# Nanobody substitutions against a DUF192 domain-containing protein

The target is a DUF192 domain-containing protein, possibly one domain of a longer chain. Its site spans strands, loops and part of a helix, mixing exposed backbone with hydrophobic and charged side chains.

Target sequence: MDPKAMRRRQVTSLLLGSLAVLPALAARPAGAQQGPQRPLPAEPLTIITRDGKRHVFNVEMATDTEQQRIGLMFRQRVAPDGGMLFDWGRPMQSGMWMRNTITSLDMIFIKQDGTVDRIAERTVPRSEAVIQSNGPVRATLELAAGTAERLGIRVGDKVEQRIFGNG

Starting nanobody: QVQLQESGGGLVQAGGSLRLSCTYSGQLSEIYLMGWFRQAPGKERETVATIIRRDGVTQYADAVKGRFTISRDNAKDTVYLEMNSLKPEDTAVYYCASADLGEKVFLWDNWGQGTQVTVSS

Predicted structure:
Amino acid sequence: MDPKAMRRRQVTSLLLGSLAVLPALAARPAGAQQGPQRPLPAEPLTIITRDGKRHVFNVEMATDTEQQRIGLMFRQRVAPDGGMLFDWGRPMQSGMWMRNTITSLDMIFIKQDGTVDRIAERTVPRSEAVIQSNGPVRATLELAAGTAERLGIRVGDKVEQRIFGNG
Amino acid sequence: QVQLQESGGGLVQAGGSLRLSCTYSGQLSEIYLMGWFRQAPGKERETVATIIRRDGVTQYADAVKGRFTISRDNAKDTVYLEMNSLKPEDTAVYYCASADLGEKVFLWDNWGQGTQVTVSS
């Protein structure tokens, strides 16, 4: 029954609850996001390609509903060794899009054991096409567009990071 | 809440065709995506096909592309999966599901009970 916890109305309720606790914020509802969120706490993440090379990133951790709602919307750039890891908390079928996302990204869907499920390279800015995972995934990683091609990251590669219990 | 009910599963010979239907009811205004998923014995559930409710844009898993067609009839609150050129590998429980309109993320939070499709050689 986990899908109901992530419904749009639940996301809106969390935002409204935050506004009630934080009187100084004139934040708009989730559907009216006007600019990028502040940088989120970052953690190391390593992708191991089939040639055995280890590629280290410092990725912002999107772990709550508000952080995930906004993601990388309105960010002007993503650093080559940066990115954002969306932690779904448990394996789920998931989708994402590029609404309000003005820079191209590589989206990497990652299973609970850290195995890459699917890669969508060079996503189209502002596109409302929904990009789906193949199977249940624990997380989605968004990197600067072209990173997967440059580093040879492919489906089946292993990602090491704290949330997968392997990093 | 959204309720989903699959129908149309059954036994079919390889090379045959089958059409699954899924009716949805309840709070339909928030549904953005509808889709078919399947789970074969010993395997994880996987995406088969999805469709955007409003504009009919579809996506397919590679394994079914060219053989399966997802469609919807919004007047009947129904989504269909037309399965042609069926293979024994298509044997699975097929689930209908929906995802509400999100902002960045879409989570599939409503699932039917599933319908068995068995493809005999």

All structures and binding outcomes here are computed, and none comes from an assay. Numbering is sequential along each chain and follows no antibody scheme.

Initially, the binder's CDR3 loop lies along target residues 92 to 97, while CDR2 and the framework meet the target loop around Gln132. Each step modifies the baseline, the best design so far.

## 1. Glu30Asp, Glu103Tyr, Asp109Glu

Binder Glu103 touches target Ala30 and forms a salt bridge with target Arg69; binder Glu30 and Asp109 make little or no contact. When these substitutions enter the baseline, predicted binding holds about steady, and they are not kept.

Tyr103 rests against target Arg69 and Met73, and Glu109 against target Met92. The added packing may offset the lost salt bridge.

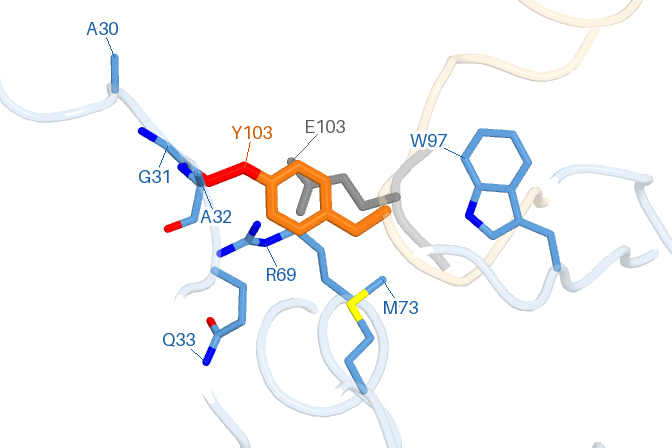
Glu103Tyr near target Arg69, Met73 and Trp97, with the old side chain gray, the new one orange and target residues blue. In every panel, a dashed line is a polar contact in that particular model; the discussion ignores those that don't recur across predictions.

## 2. Glu103Val, Lys104Phe, Trp108Asn

Binder Glu103 and Lys104 pair with target Arg69 and Glu142, respectively, and binder Trp108 lies against target Gln93 and Gln132. Consider replacing all three, which tends to worsen predicted binding greatly.

No reliable pose emerges. Removing both salt bridges and a large ring is a plausible cause, but the effects cannot be separated.

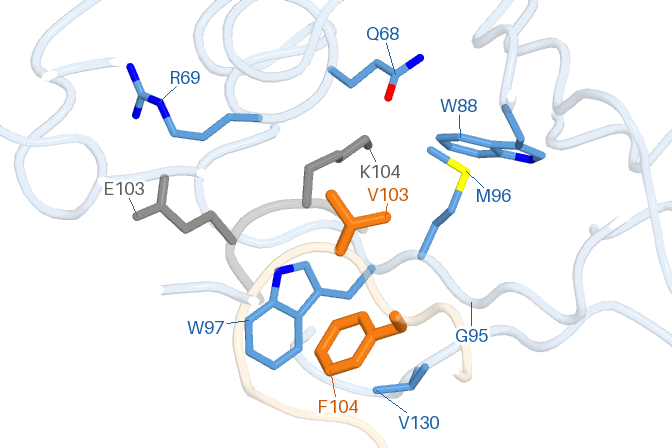
Lys104Phe and Glu103Val laid onto the earlier design's pose, near target Arg69, Met96 and Trp97.

## 3. Thr50Ser, Glu103Asp, Lys104Tyr

Binder Thr50 touches target Gln132, Glu103 pairs with target Arg69, and Lys104 reaches past target Phe86 and Met96 to Glu142. These substitutions are predicted to improve binding greatly, and all enter the baseline.

The pose shifts. Ser50 hydrogen-bonds to target Gln132, while Asp103 keeps the salt bridge and bonds to the backbone of target Ala30. Tyr104 nestles among target Ile70, Gly71, Met73, Phe86 and Met96 and hydrogen-bonds to Glu142. A ring with a polar tip seems suited to this largely hydrophobic pocket containing an acid, though the gain belongs to the whole set.

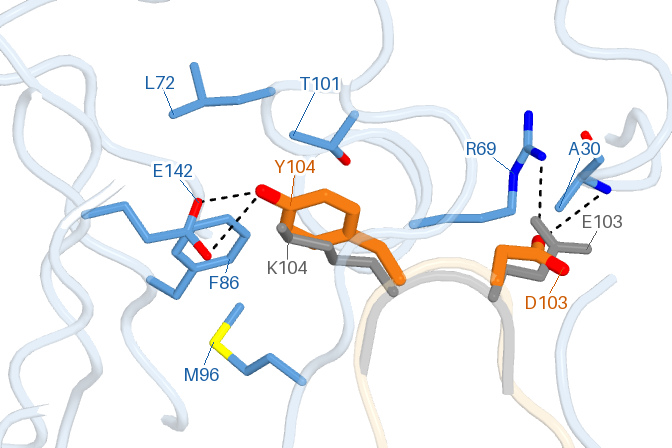
Lys104Tyr and Glu103Asp with target Arg69, Phe86, Met96 and Glu142.

## 4. Leu101Phe, Tyr104Phe, Asp109Asn

Binder Tyr104 bonds to target Glu142, while binder Leu101 and Asp109 only graze the surface. When these substitutions are introduced, predicted binding declines sharply.

The variant cannot be placed with confidence. Phenylalanine lacks the hydroxyl that reaches the target's acid, a likely cost, although the other changes may contribute.

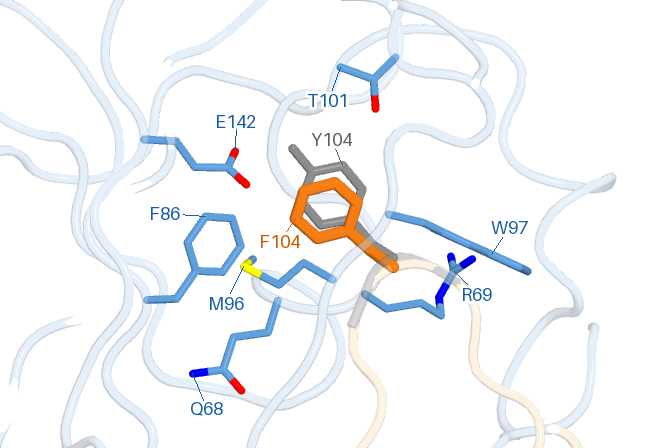
Tyr104Phe with target Phe86, Met96 and Glu142.

## 5. Asp103Thr, Phe106Thr, Leu107Gln

Binder Asp103 pairs with target Arg69, Phe106 covers target Gly95 through Trp97 and Val130, and Leu107 meets target Trp88, Met92 and Ser94. Consider this trio of substitutions, which tends to weaken modelled binding severely.

There is no dependable pose to inspect. Neutral polar side chains presumably sacrifice both charge pairing and hydrophobic burial.

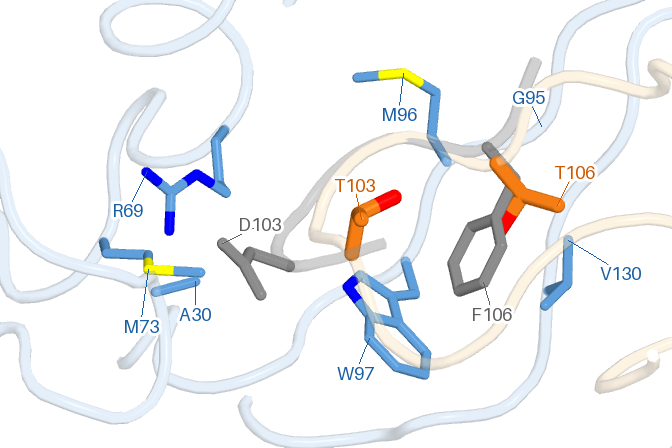
Asp103Thr and Phe106Thr with target Arg69, Gly95 and Val130.

## 6. Leu107Phe

Binder Leu107 sits on target Trp88, Met92 and Ser94. Leu107Phe is predicted to improve binding, and it is carried forward.

Phe107 keeps those partners and also reaches target Pro3. Elsewhere, binder Tyr104 gains a hydrogen bond to the backbone of target Leu72. As the only substitution, the ring earns the credit, perhaps because it covers the tryptophan and methionine more fully than leucine does.

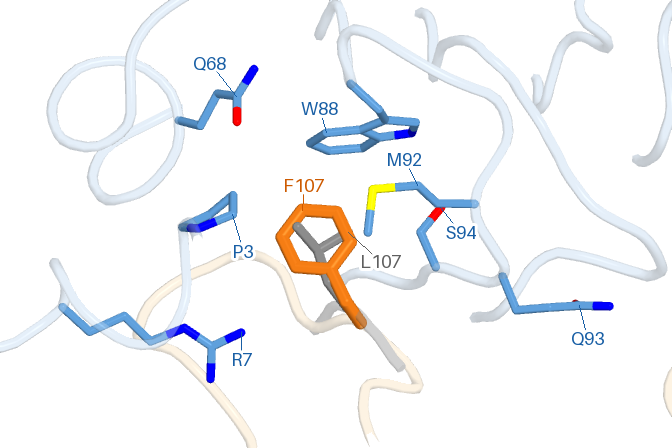
Leu107Phe with target Pro3, Trp88, Met92 and Ser94.

## 7. Ser50Asn, Asp103Thr, Phe106Tyr

Binder Ser50 bonds to target Gln132, Asp103 pairs with target Arg69, and Phe106 covers target Gly95, Met96 and Val130. When all three are replaced, computed binding falls steeply.

The complex is too uncertain to supply contacts. Threonine cannot form the salt bridge, and the larger residues at 50 and 106 might crowd their neighbours.

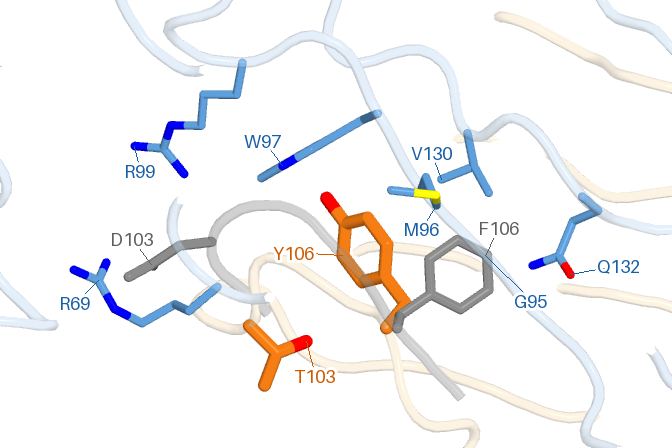
Phe106Tyr and Asp103Thr with target Arg69, Gly95, Met96 and Val130.

## 8. Gln59Phe

In CDR2, binder Gln59 hydrogen-bonds to target Gln132 and the backbone of target Val130. Consider Gln59Phe, which is predicted to make binding far worse.

Phe59 merely brushes target Arg118 and Gln132. Its ring cannot replace the amide's hydrogen bonds, suggesting that this part of the target needs a polar partner.

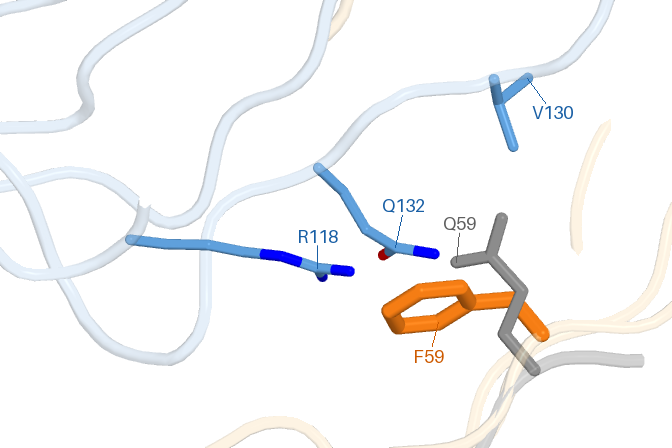
Gln59Phe with target Arg118, Val130 and Gln132.

## 9. Asp100Tyr, Tyr104Trp, Phe106Thr

Binder Asp100 scarcely reaches target Arg7, Tyr104 fills the pocket at target Glu142, and Phe106 lies over target Gly95. These substitutions are expected to impair binding severely.

No trustworthy arrangement is found. Tryptophan may fit the pocket poorly, and threonine offers much less packing surface than phenylalanine, but neither is tested alone.

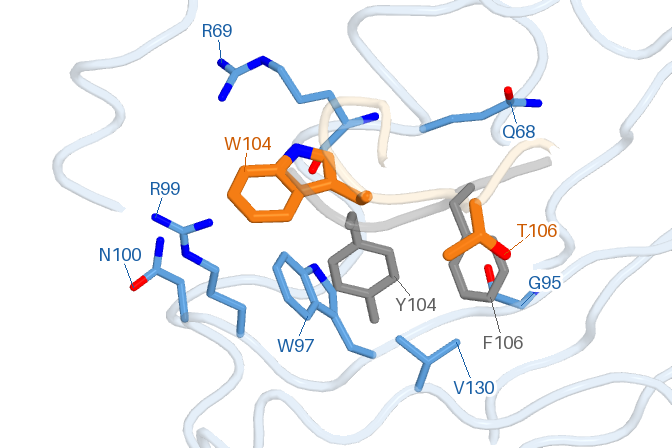
Tyr104Trp and Phe106Thr with target Arg69, Gly95, Trp97 and Val130.

## 10. Tyr104Met

Binder Tyr104 contacts target Arg69 through Met73, Phe86 and Met96, with hydrogen bonds to target Glu142 and Leu72. When Tyr104Met is introduced, predicted binding drops a long way.

Met104 still touches target Phe86 and Met96 and keeps its backbone bond with target Trp97. It loses the other packing and both side-chain hydrogen bonds, so hydrophobicity alone appears insufficient here.

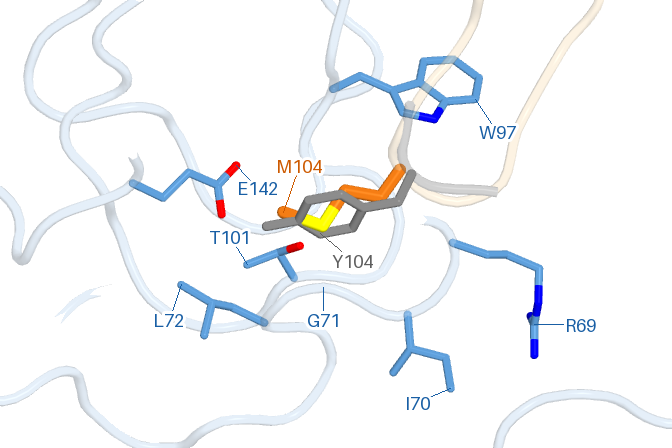
Tyr104Met with target Ile70, Gly71, Leu72 and Glu142.

## 11. Tyr32Val, Asp103Gln, Phe107Leu

Binder Tyr32, in CDR1, skims target Trp97 and Val130. Binder Asp103 pairs with target Arg69, and Phe107 covers target Trp88 and Met92. Consider these substitutions together, which tend to worsen predicted binding.

Val32 has no lasting contact, Gln103 trades the salt bridge for a hydrogen bond, and Leu107 undoes the gain of step 6. The latter two changes plausibly share the cost.

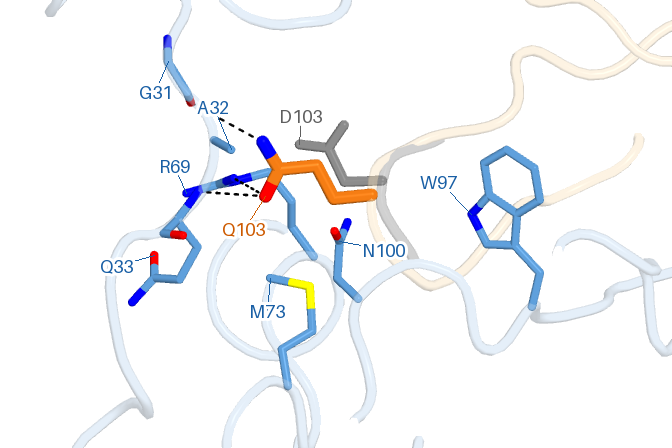
Asp103Gln with target Arg69, Met73 and Trp97.

## 12. Ile31Arg, Ile52Arg, Asp103Glu

Binder Ile31 in CDR1 and Ile52 in CDR2 have no consistent partners, while Asp103 pairs with target Arg69. The combination is predicted to improve binding and becomes the baseline.

Arg52 hydrogen-bonds to the backbone of target Glu128, Glu103 preserves the salt bridge, and Arg31 remains unengaged. Arginine's long reach at 52 may help, although its contribution is not isolated.

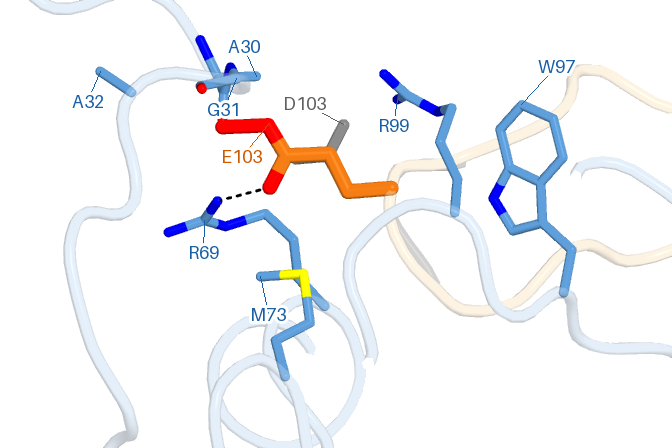
Asp103Glu with target Ala30, Arg69 and Trp97.

## 13. Phe106Ser

Binder Phe106 shares a backbone hydrogen bond with target Gly95 and lies across target Gly95, Met96 and Val130. When Phe106Ser is introduced, modelled binding declines drastically.

This change alone leaves no reliable pose. Because glycine has no side chain, the target likely offers an open patch that a ring can cover and serine cannot.

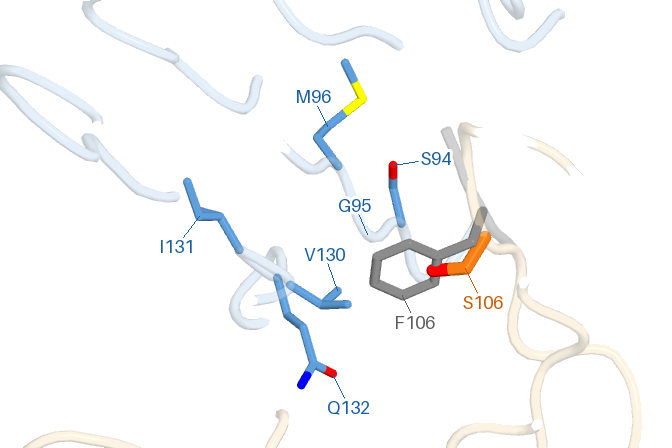
Phe106Ser with target Gly95, Met96 and Val130.

## 14. Glu103Asp, Tyr104Leu, Phe106Lys

Binder Glu103, Tyr104 and Phe106 engage target Arg69, Glu142 and Gly95, respectively. Consider replacing them together, which tends to leave predicted binding far weaker.

The binder moves. Asp103 only grazes target Thr65, Leu104 leaves the pocket for target Trp97, and Lys106 finds no stable partner. Since aspartate serves in earlier baselines, losing the two rings is the likelier cause.

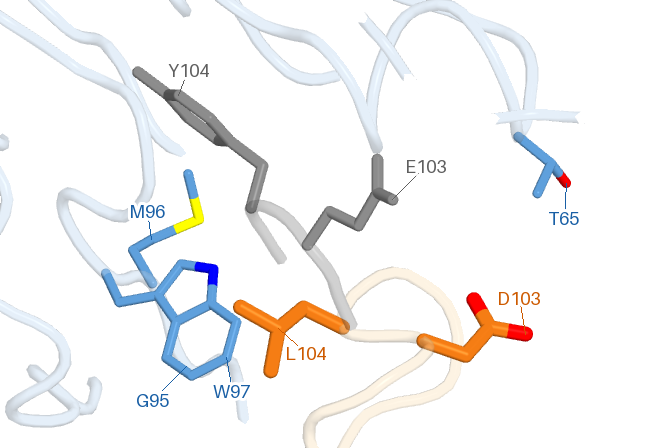
Tyr104Leu and Glu103Asp near target Thr65 and Trp97, with the old binder laid onto the new pose.

## 15. Phe107Trp

Binder Phe107 now rests on target Trp88, Met92 and Ser94. Phe107Trp is expected to make little difference to binding, so phenylalanine stays.

Trp107 meets the same residues. The patch seems to accommodate a larger ring without rewarding it.

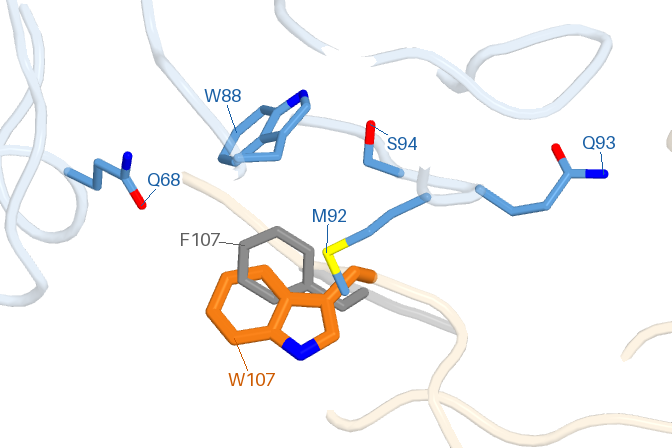
Phe107Trp with target Trp88, Met92 and Ser94.

## 16. Gly102Ala, Tyr104Phe, Val105Leu

Binder Gly102 bonds through its backbone to target Trp97, Tyr104 bonds to target Leu72 and Glu142, and Val105 touches target Gln68, Phe86, Trp88 and Met96. When these substitutions are introduced, predicted binding declines.

Ala102 loses its contact, Phe104 lacks the hydroxyl's bonds, and Leu105 retains only target Gln68 and Trp88. The salt bridge from binder Glu103 also disappears, suggesting that these modest changes together unsettle the loop.

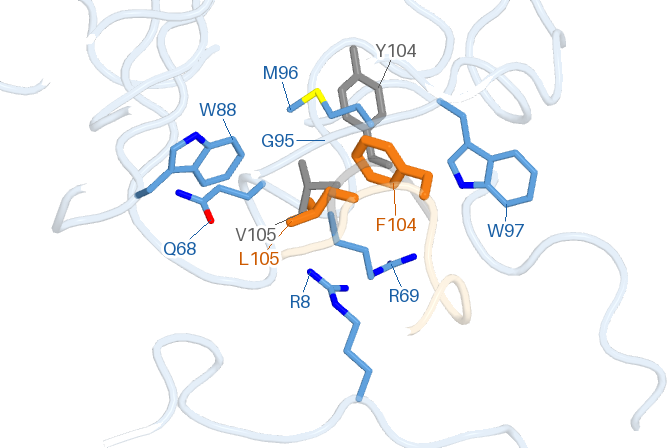
Tyr104Phe and Val105Leu with target Gln68, Trp88, Met96 and Trp97.

## 17. Glu103Tyr

Binder Glu103 pairs with target Arg69 and bonds through its backbone to target Trp97. Glu103Tyr is predicted to impair binding greatly.

Tyr103 hardly reaches target Trp97, and binder Leu101, Gly102 and Tyr104 each lose contacts. In step 1, with different companions and lysine at 104, the same tyrosine finds alternative packing. The loop in its present arrangement may depend more on the salt bridge or have less room for a ring.

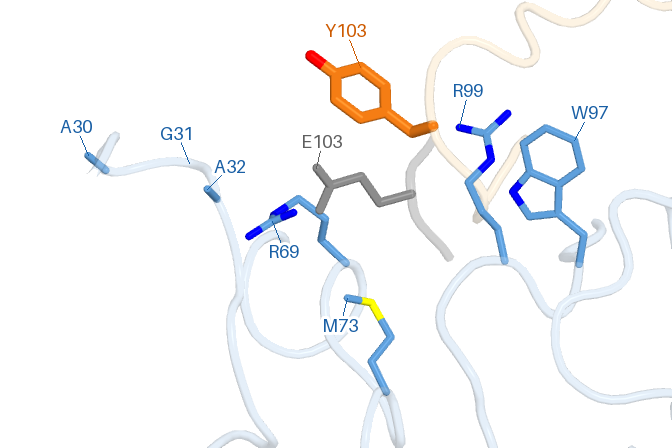
Glu103Tyr with target Arg69, Met73 and Trp97.

## The resulting design

The best design comes from step 12. It carries Ile31Arg, Thr50Ser, Ile52Arg, Lys104Tyr and Leu107Phe, with position 103 back at glutamate. Its interface is modelled confidently, and its predicted binding is far better than the starting nanobody's.

Final sequence: QVQLQESGGGLVQAGGSLRLSCTYSGQLSERYLMGWFRQAPGKERETVASIRRRDGVTQYADAVKGRFTISRDNAKDTVYLEMNSLKPEDTAVYYCASADLGEYVFFWDNWGQGTQVTVSS

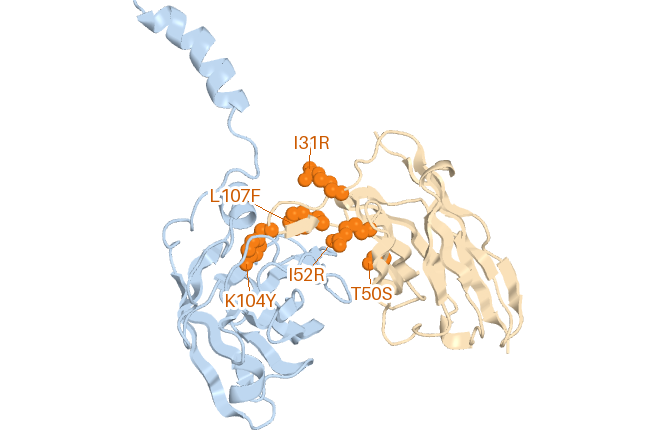
The whole final complex, with the target pale blue, the binder pale orange and side chains that differ from the start as orange spheres.

## What this target wants

The predictions favor a CDR3 whose backbone, at binder positions 104, 106 and 108, pairs with target Trp97, Gly95 and Gln93. Along it, they favor tyrosine at 104 to fill the pocket and bond to target Glu142 and Leu72, phenylalanine at 106 over target Gly95, and phenylalanine or tryptophan at 107 against target Trp88 and Met92. Either acid at binder position 103 can pair with target Arg69.

In CDR2, they favor hydrogen-bonding side chains facing target Glu128 through Gln132. The evidence is direct for binder Gln59, while Ser50 and Arg52 improve predictions only as parts of combinations.

The predictions argue against a hydrophobic ring at binder position 59, a small polar residue at 106, and replacements at 104 that give up tyrosine's ring or hydroxyl. Once that tyrosine is in place, they also disfavor every tested variant lacking the negative charge at 103.